The target is a thioredoxin from Paenibacillus, a member of a family of small proteins that reduce disulfide bonds. The binding site runs from the surface around its Trp-Cys-Gly-Pro-Cys motif across several neighbouring loops, and the binder is a nanobody.

Target sequence, which may be one domain of the full protein: MTICHSTDTTFKADLKHEGLTLVNFWAPWCGPCRSFAPILERFDQEYSNVVRVLKINADEQPNTVAHYGILSLPTTILFKNGEPIDKILGAVHIDKLKQCIPDKNN

Starting nanobody: EVQLVESGGGLVQPGGSLRLSCTTSTSLSSIEIVGWYRQAPGKQRELVASILNDDRTTYADSMKGRFTISRDNARNTVFLEMNNLTTEDTAVYYCNAGVLATPDLFALYWGQGTQVTVSS

The two are predicted to dock like this:
């Protein structure tokens, strides 16, 4: 499943009303963001039935960046029912992403 | 922490030009990217142009050819030269900087903005 790219105008609708959405803020010039991208793709492939994954280009979507107070990249926020419940700063190992998702216990 | 101070805004007639300055509190050579954004009344903030520490630049399609971003490391300043201005360019212009804080994380800093008003 291809990760959806959200925008300032579509973001609220792109969040799951019920359930989990993981949102990654990134930028093309951000080296750590480029290193994190394949990790996020593997996570999405494994967890897409449990959590929706969205990406937001911080250069092109400055209003959502400002609304959630994004002061570093990459930043990943876990939403539950449209509300932020967890935040991960920086490029991290996939295990850190998996630890945030309580419903994917293997 | 990096502080950014914008200057050079003001009132200008259509067809006119302005040069905005963004002065950084730390050495500009240690800042990976500086960008200019703008927000017009009732509109969303948008990218205008950005420049990397290796001088590669990016411009929003609507600004290409009219606006030029450049940097002067000796003065710790990034400039935005704006030519052939129209009333549609009226906005608050913000400077933004990205600094590699760790190998895995960029920190972002914003200035307070400078007003540009294009009016006859």
């Amino acid at each position: 499943m291809t990760i959806c790219h959200s925008t300032d105008t579509t973001f609220k609708a792109d969040l799951k009303h019920e359930g989990l959405t993981l949102v990654n803020f990134w930028a093309p010039w951000c080296g750590p963001c480029r290193s994190f991208a394949p990790i996020l793709e593997r996570f999405d492939q494994e967890y897409s039935n449990v959590v929706r994954v969205l990406k937001i280009n911080a250069d092109e979507q400055p209003n959502t960046v400002a609304h959630y107070g994004i002061l570093s990249l990459p930043t990943t926020i876990l939403f539950k029912n449209g509300e932020p419940i967890d935040k991960i700063l920086g490029a991290v190992h996939i295990d850190k992403l998996k630890q945030c998702i309580p419903d994917k216990n293997n | 922490e990096v502080q950014l101070v914008e200057s050079g805004g003001g009132l200008v007639q259509p067809g006119g030009s302005l040069r905005l300055s963004c002065t950084t509190s730390t050495s500009l050579s240690s800042i990976e990217i500086v960008g200019w954004y703008r927000q017009a009344p009732g509109k969303q903030r948008e990218l205008v142009a950005s420049i990397l520490n290796d001088d590669r630049t990016t411009y929003a399609d609507s600004m290409k050819g009219r606006f030029t971003i450049s940097r002067d490391n000796a003065r710790n300043t990034v400039f935005l030269e704006m030519n052939n201005l129209t009333t549609e360019d009226t906005a608050v212009y913000y400077c933004n900087a990205g600094v590699l804080a760790t190998p895995d994380l960029f920190a972002l800093y914003w200035g307070q903005g400078t007003q540009v008003t294009v009016s006859s």

Residues are numbered sequentially along each chain, not by an antibody scheme. Every structure and binding effect here comes from a computer model's assessment of the interface, not from measurement.

In the starting design, the nanobody's CDR3 loop makes three backbone-to-backbone hydrogen bonds, from Asp104, Phe106 and Leu108 to the target's Ala91, Leu73 and Leu71 respectively. The binder's Ile33, Leu52, Phe106 and Leu108 gather around target Trp29, while framework residues Tyr37, Gln44 and Arg45 meet a patch formed by target Asp59, Pro62 and Asn63. Each trial mutates the best design so far, the incumbent, and is compared with it.

Trial 1 makes two CDR3 mutations, Pro103→Met/Leu105→Tyr, and the pair is predicted to be advantageous. Methionine only grazes target Pro32, as proline did. Tyrosine keeps leucine's contact with target Ser72 but gives up Leu89 and Gly90. Elsewhere, binder Glu32 settles against target Trp29 and binder Tyr37 hydrogen-bonds to the backbone of target Asp59, while the binder's Leu100 and Asp104 lose their packing against target Pro32 and Ala91. The benefit may come from this shift in seating. The double mutant becomes the incumbent.

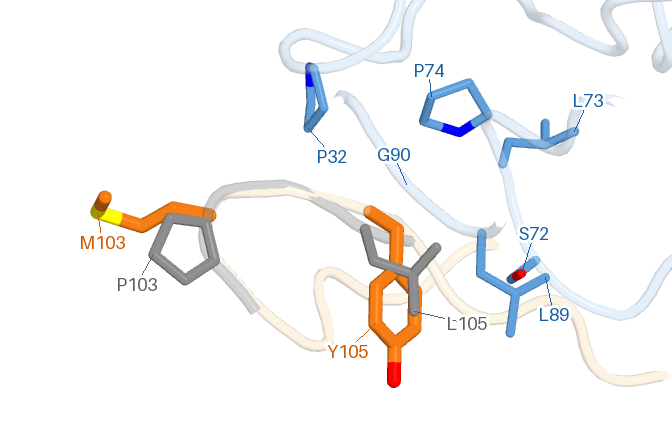
Pro103→Met and Leu105→Tyr, with old side chains in gray, new ones in orange, and target residues including Pro32, Ser72 and Leu89 in blue. Each close-up shows one of several predicted models, with close polar atoms joined by dashes; some don't hold up in repeat predictions, and the text doesn't count them.

Trial 2 applies Tyr105→Leu, which is predicted to be harmful. Leucine recovers target Leu89 and Gly90, and binder Leu100 returns to target Pro32, but binder Glu32 leaves target Trp29. Since Met103 stays in place, this isolates a preference for tyrosine in the present design, possibly through its indirect effect on Glu32. The incumbent keeps Tyr105.

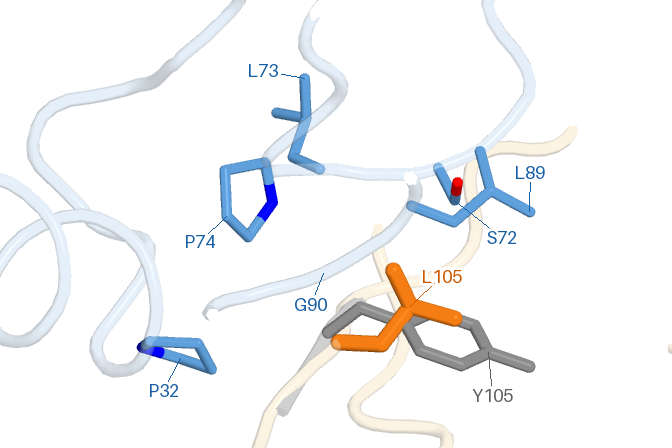
Tyr105→Leu beside target Ser72, Leu89 and Gly90.

In trial 3, Ile33→Pro/Gly98→Ser/Leu108→Ile is predicted to be severely damaging. Proline in CDR1 still meets target Trp29, and serine in CDR3 rests against that ring where glycine hardly reached it. Isoleucine keeps the backbone bond to target Leu71 but trades target Trp29 for Ser72. Proline could distort its loop, serine could bury an unpaired hydroxyl, or isoleucine's early branch could fit poorly. The trial cannot separate these, and none of the mutations is kept.

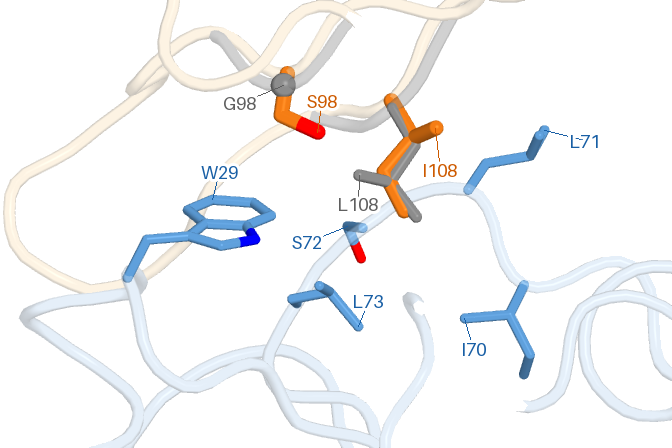
Leu108→Ile and Gly98→Ser with target Trp29, Leu71, Ser72 and Leu73.

Trial 4 combines Ile33→Leu/Gly98→Ser/Tyr105→Met and is predicted to be very harmful. The new leucine and serine both touch target Trp29, methionine reaches target Ser72 and Gly90, and binder Asp104 regains its packing with target Ala91. However, binder Tyr37 loses its bond to the backbone of target Asp59, and binder Leu108 comes off Trp29. Ser98 is shared with the previous trial, which makes it a suspect, although it is never tested alone. The incumbent stands.

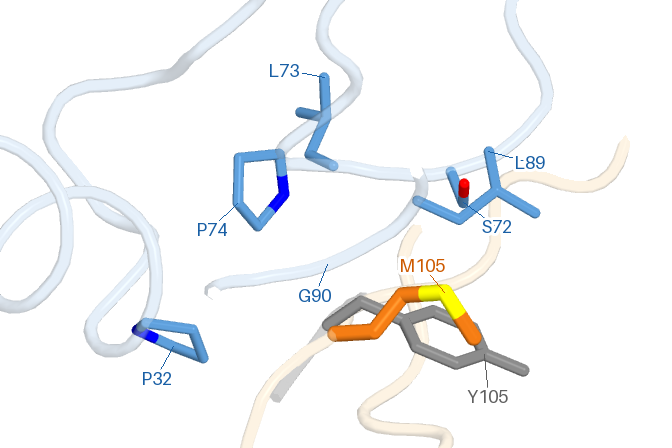
Tyr105→Met near target Ser72, Leu89 and Gly90.

Tyr105→Ile, in trial 5, is predicted to be damaging. Isoleucine lies against target Leu89 and Gly90 and lets go of Ser72, while binder Asp104 again leans on target Ala91. Moving a hydrophobic side chain toward the target's strand apparently does not compensate for what tyrosine provides, so Tyr105 stays.

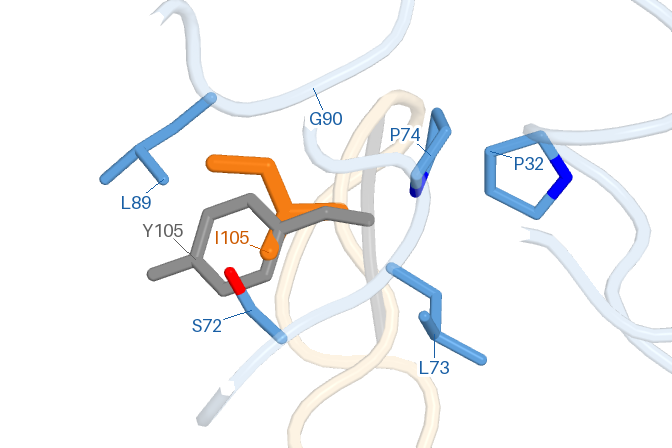
Tyr105→Ile among target Ser72, Pro74, Leu89 and Gly90.

Trial 6 tests Asp104→Asn in CDR3, and it is predicted to be tolerated, with essentially no change. Both residues make the same backbone hydrogen bond with target Ala91. A main-chain bond does not need a charged side chain, which probably explains why a neutral residue of similar shape serves equally well. The incumbent retains aspartate.

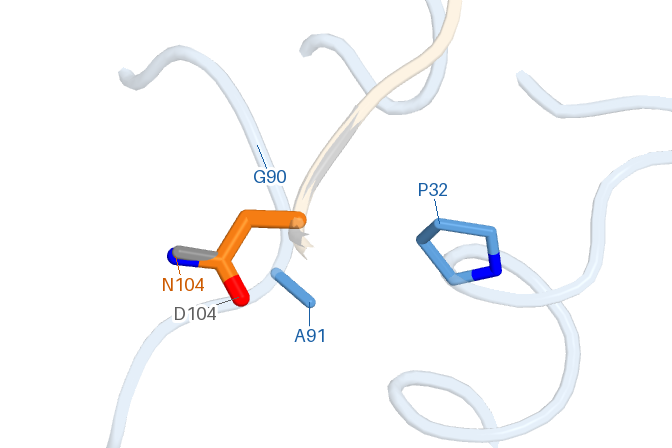
Asp104→Asn next to target Pro32, Gly90 and Ala91.

For trial 7, the mutation is Leu108→Val, and it is predicted to be highly damaging. Leucine touched target Trp29, Leu71 and Leu73 while bonding to the Leu71 backbone. With valine, the model finds no reliable placement, so there are no new contacts to interpret. Valine is shorter and branches closer to the backbone, and it may be unable to fill this hydrophobic patch. Leu108 remains.

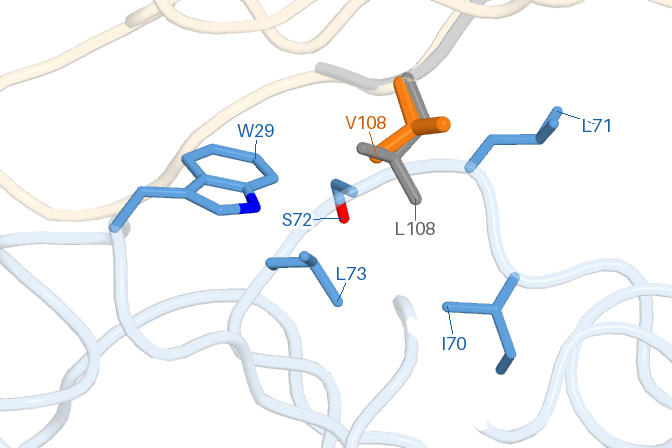
Leu108→Val with target Trp29, Leu71 and Leu73.

Trial 8 introduces Ile33→Arg/Gly98→Ala/Asp104→Asn, a combination predicted to be strongly advantageous. Arginine keeps isoleucine's contact with target Trp29 and extends to target Asp59, forming a salt bridge. Its chemistry suits the spot, with a hydrocarbon stem to lie along the ring and a positive tip to meet the acid. Alanine brings a small methyl group against Trp29, although binder Leu108 loses contact with that ring. Asparagine preserves the backbone bond to target Ala91.

Because Asp104→Asn made no difference alone, the gain probably comes from Arg33, Ala98 or both. All three mutations enter the new incumbent.

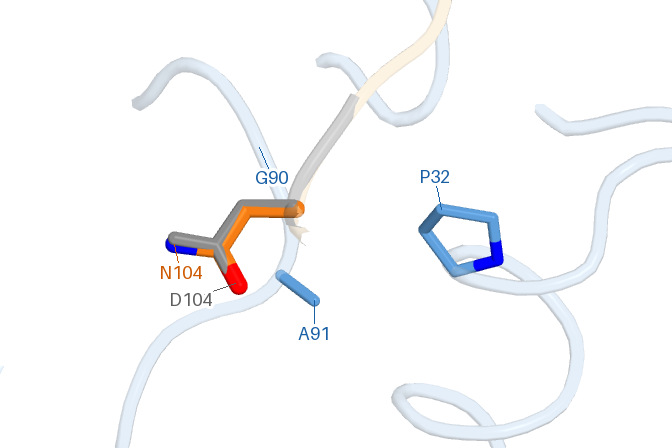
Asp104→Asn shown against target Gly90 and Ala91, with target Pro32 nearby.

In trial 9, the CDR1 mutation Glu32→Leu is predicted to be very harmful. Leucine touches target Trp29 just as glutamate did, so the contacts do not explain the result. Glutamate's charge or its effect on loop shape might matter, and the incumbent keeps it.

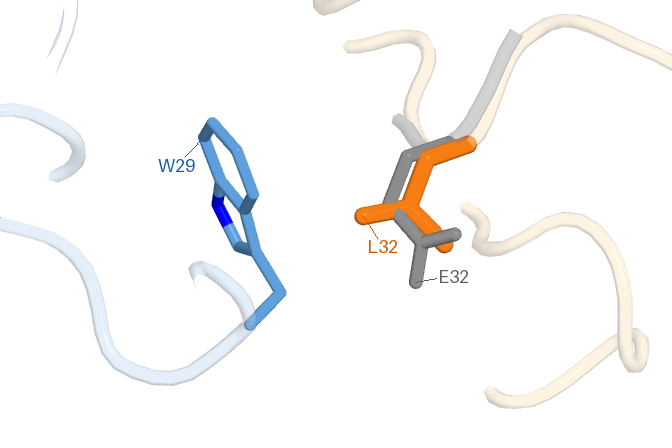
The binder's Glu32→Leu beside target Trp29.

Trial 10 applies Tyr105→Leu to the current incumbent, and it is predicted to be helpful. Leucine holds on to target Ser72 and adds a hydrophobic contact with target Leu89. The same mutation was harmful in trial 2, where binder Glu32 came away from target Trp29, but here nothing is lost elsewhere. Perhaps the trial 8 mutations steady that side of the interface enough for leucine's extra packing to pay off. A mutation's value can evidently reverse when other positions change. Leu105 is carried forward.

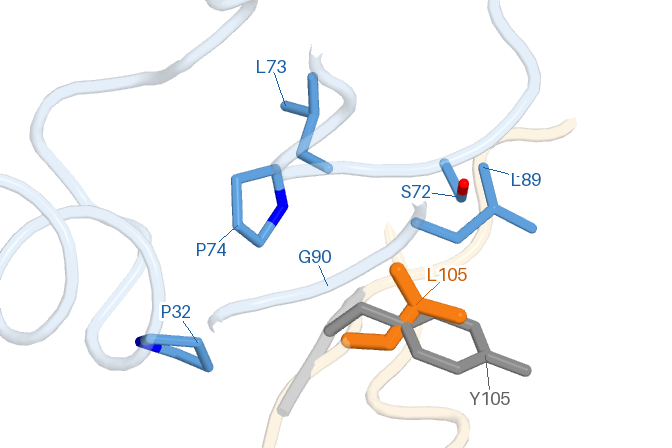
Tyr105→Leu alongside target Ser72, Pro74 and Leu89.

Leu108→Tyr, the mutation in trial 11, is predicted to be severely damaging. Tyrosine retains the backbone bond and the contacts with target Leu71 and Leu73. It also reaches target Trp29, Ala58 and Val65 and hydrogen-bonds to Asp59, so lost contacts cannot be the explanation. The ring may crowd the site, or its hydroxyl may compete with the binder's Arg33 and Tyr37 around Asp59. Touching more of the target need not mean fitting it better, and the incumbent is unchanged.

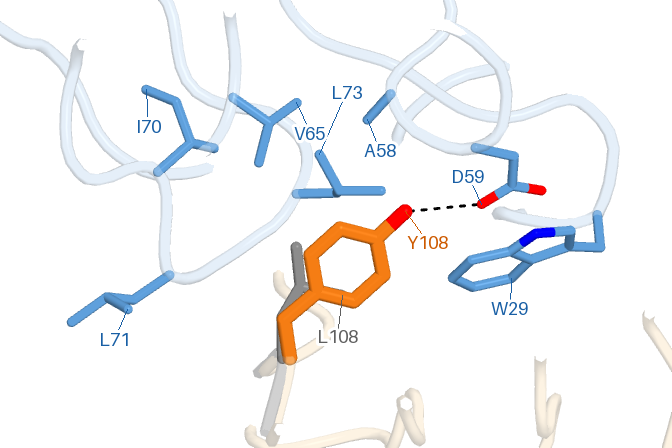
Leu108→Tyr amid target Trp29, Ala58, Asp59, Val65, Leu71 and Leu73.

Trial 12 pairs Glu32→Asn/Met103→Glu, and together they are predicted to be highly harmful. Asparagine has no consistent contact with the target, leaving Trp29 without this partner, while glutamate at 103 only brushes target Pro32, as methionine did. Binder Arg33 also loses its packing against target Asp59, though binder Leu100 regains target Pro32. A loosened CDR1 is a plausible cause, but the new charge at 103 could contribute. Neither mutation is adopted.

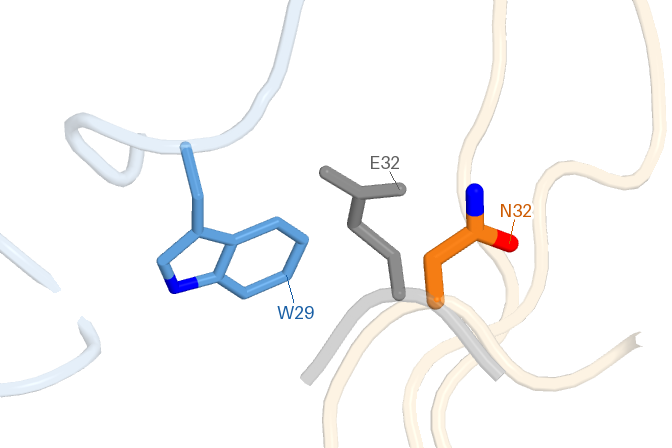
The binder's Glu32→Asn with target Trp29.

With Leu52→Tyr/Asn104→Ser/Leu108→Ala, trial 13 is predicted to be very damaging. Tyrosine in CDR2 still meets target Trp29, and serine keeps the backbone bond to target Ala91 while adding some packing, though it drops a further hydrogen bond that asparagine made there. Alanine keeps its backbone bond but loses the packing against target Leu71 and Leu73. That vacancy is a likely cost, given the result with valine, although the other mutations may share the blame. The incumbent holds.

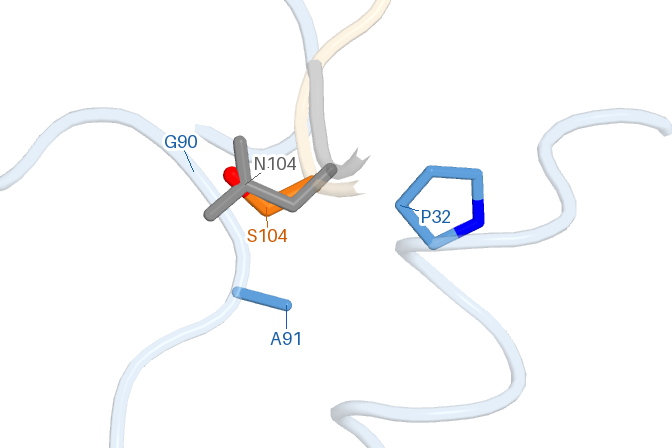
Asn104→Ser near target Pro32, Gly90 and Ala91.

Trial 14 makes the single mutation Arg33→Asn, which is predicted to be severely harmful. Asparagine still touches target Trp29, but it is short and uncharged, and both the packing and the salt bridge with target Asp59 disappear. This is the most direct evidence that arginine matters, most likely because it reaches that acid. Arg33 stays.

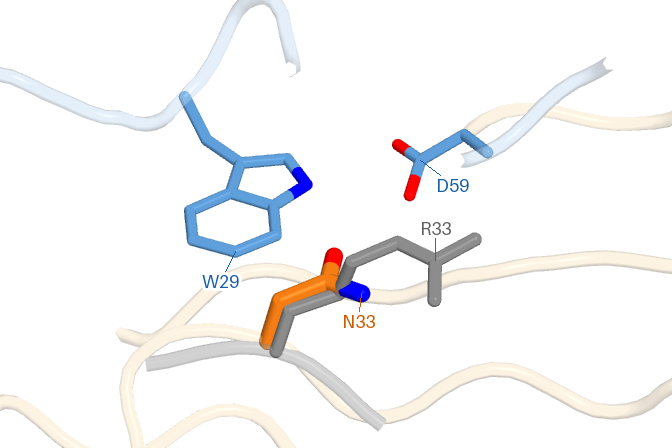
Arg33→Asn with target Trp29 and Asp59.

In trial 15, Ala107→Leu is predicted to be harmless, leaving the design about where it was. Either residue only skims target Leu71 and Ser72. This CDR3 side chain probably points away from the surface that its two neighbours engage, so extra bulk has little effect. The incumbent keeps alanine.

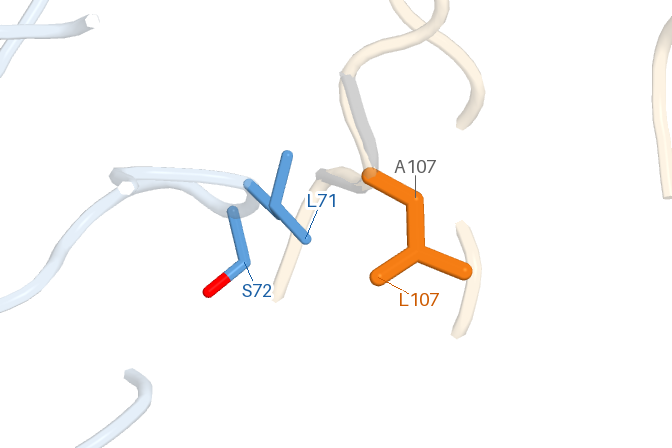
Ala107→Leu beside target Leu71 and Ser72.

Trial 16 tests Arg33→Asn/Phe106→Ile, and the pair is predicted to be highly damaging. Isoleucine preserves phenylalanine's contacts with target Trp29, Cys30 and Pro32 and its backbone bond with target Leu73, and it adds packing against Leu73. Binder Leu100 also picks up target Pro32. But the salt bridge to target Asp59 is gone, as is binder Tyr37's bond to that residue's backbone. Arg33→Asn was already very harmful alone, so the effect of Phe106→Ile remains unknown. Neither is kept.

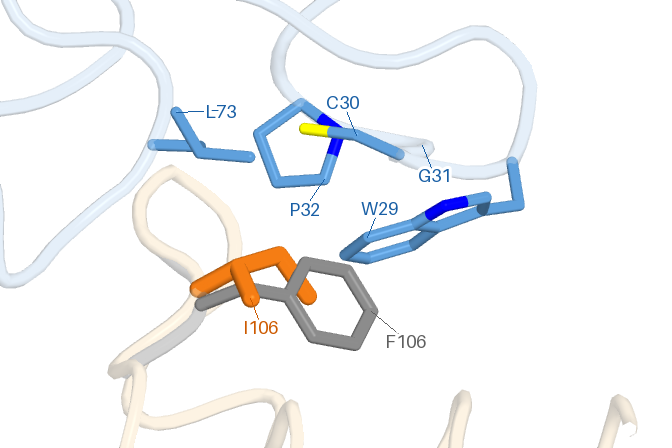
Phe106→Ile among target Trp29, Cys30, Gly31, Pro32 and Leu73.

The best design overall is the incumbent from trial 10. It carries Ile33→Arg/Gly98→Ala/Pro103→Met/Asp104→Asn, with position 105 back at its original leucine. Its interface is confidently modelled, and it is predicted to bind far better than the starting nanobody.

Final nanobody: EVQLVESGGGLVQPGGSLRLSCTTSTSLSSIERVGWYRQAPGKQRELVASILNDDRTTYADSMKGRFTISRDNARNTVFLEMNNLTTEDTAVYYCNAAVLATMNLFALYWGQGTQVTVSS

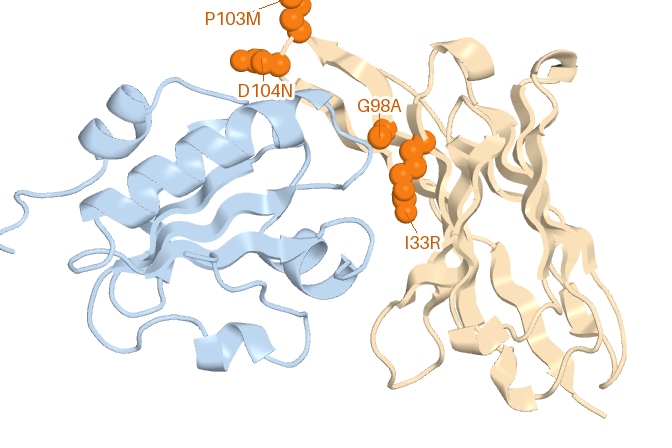
The whole final complex, with the target in pale blue, the binder in pale orange and the side chains that differ from the start as orange spheres.

The predictions favor a binder that surrounds target Trp29 while also engaging target Asp59. Arginine at binder position 33 does both, supported at the ring by Glu32, Leu52, Phe106 and a small alanine at 98. In the framework, Tyr37, Gln44 and Arg45 cover target Asp59, Pro62 and Asn63, though no alternatives are tested there.

Along CDR3, the favored design keeps backbone bonds from positions 104, 106 and 108 to target Ala91, Leu73 and Leu71, with leucine at 108 resting against the two target leucines. There is more freedom at 104, which accepts aspartate or asparagine, and at 107, which accepts alanine or leucine. Position 105 depends on context, with leucine preferred over tyrosine once Arg33, Ala98 and Asn104 are present.

The predictions argue against replacing the binder's Arg33 with a short neutral residue, exchanging its Glu32 for leucine, or making Leu108 smaller or bulkier. Serine at 98, asparagine at 32 and isoleucine at 108 also deserve caution, although each appears only in combination with other mutations.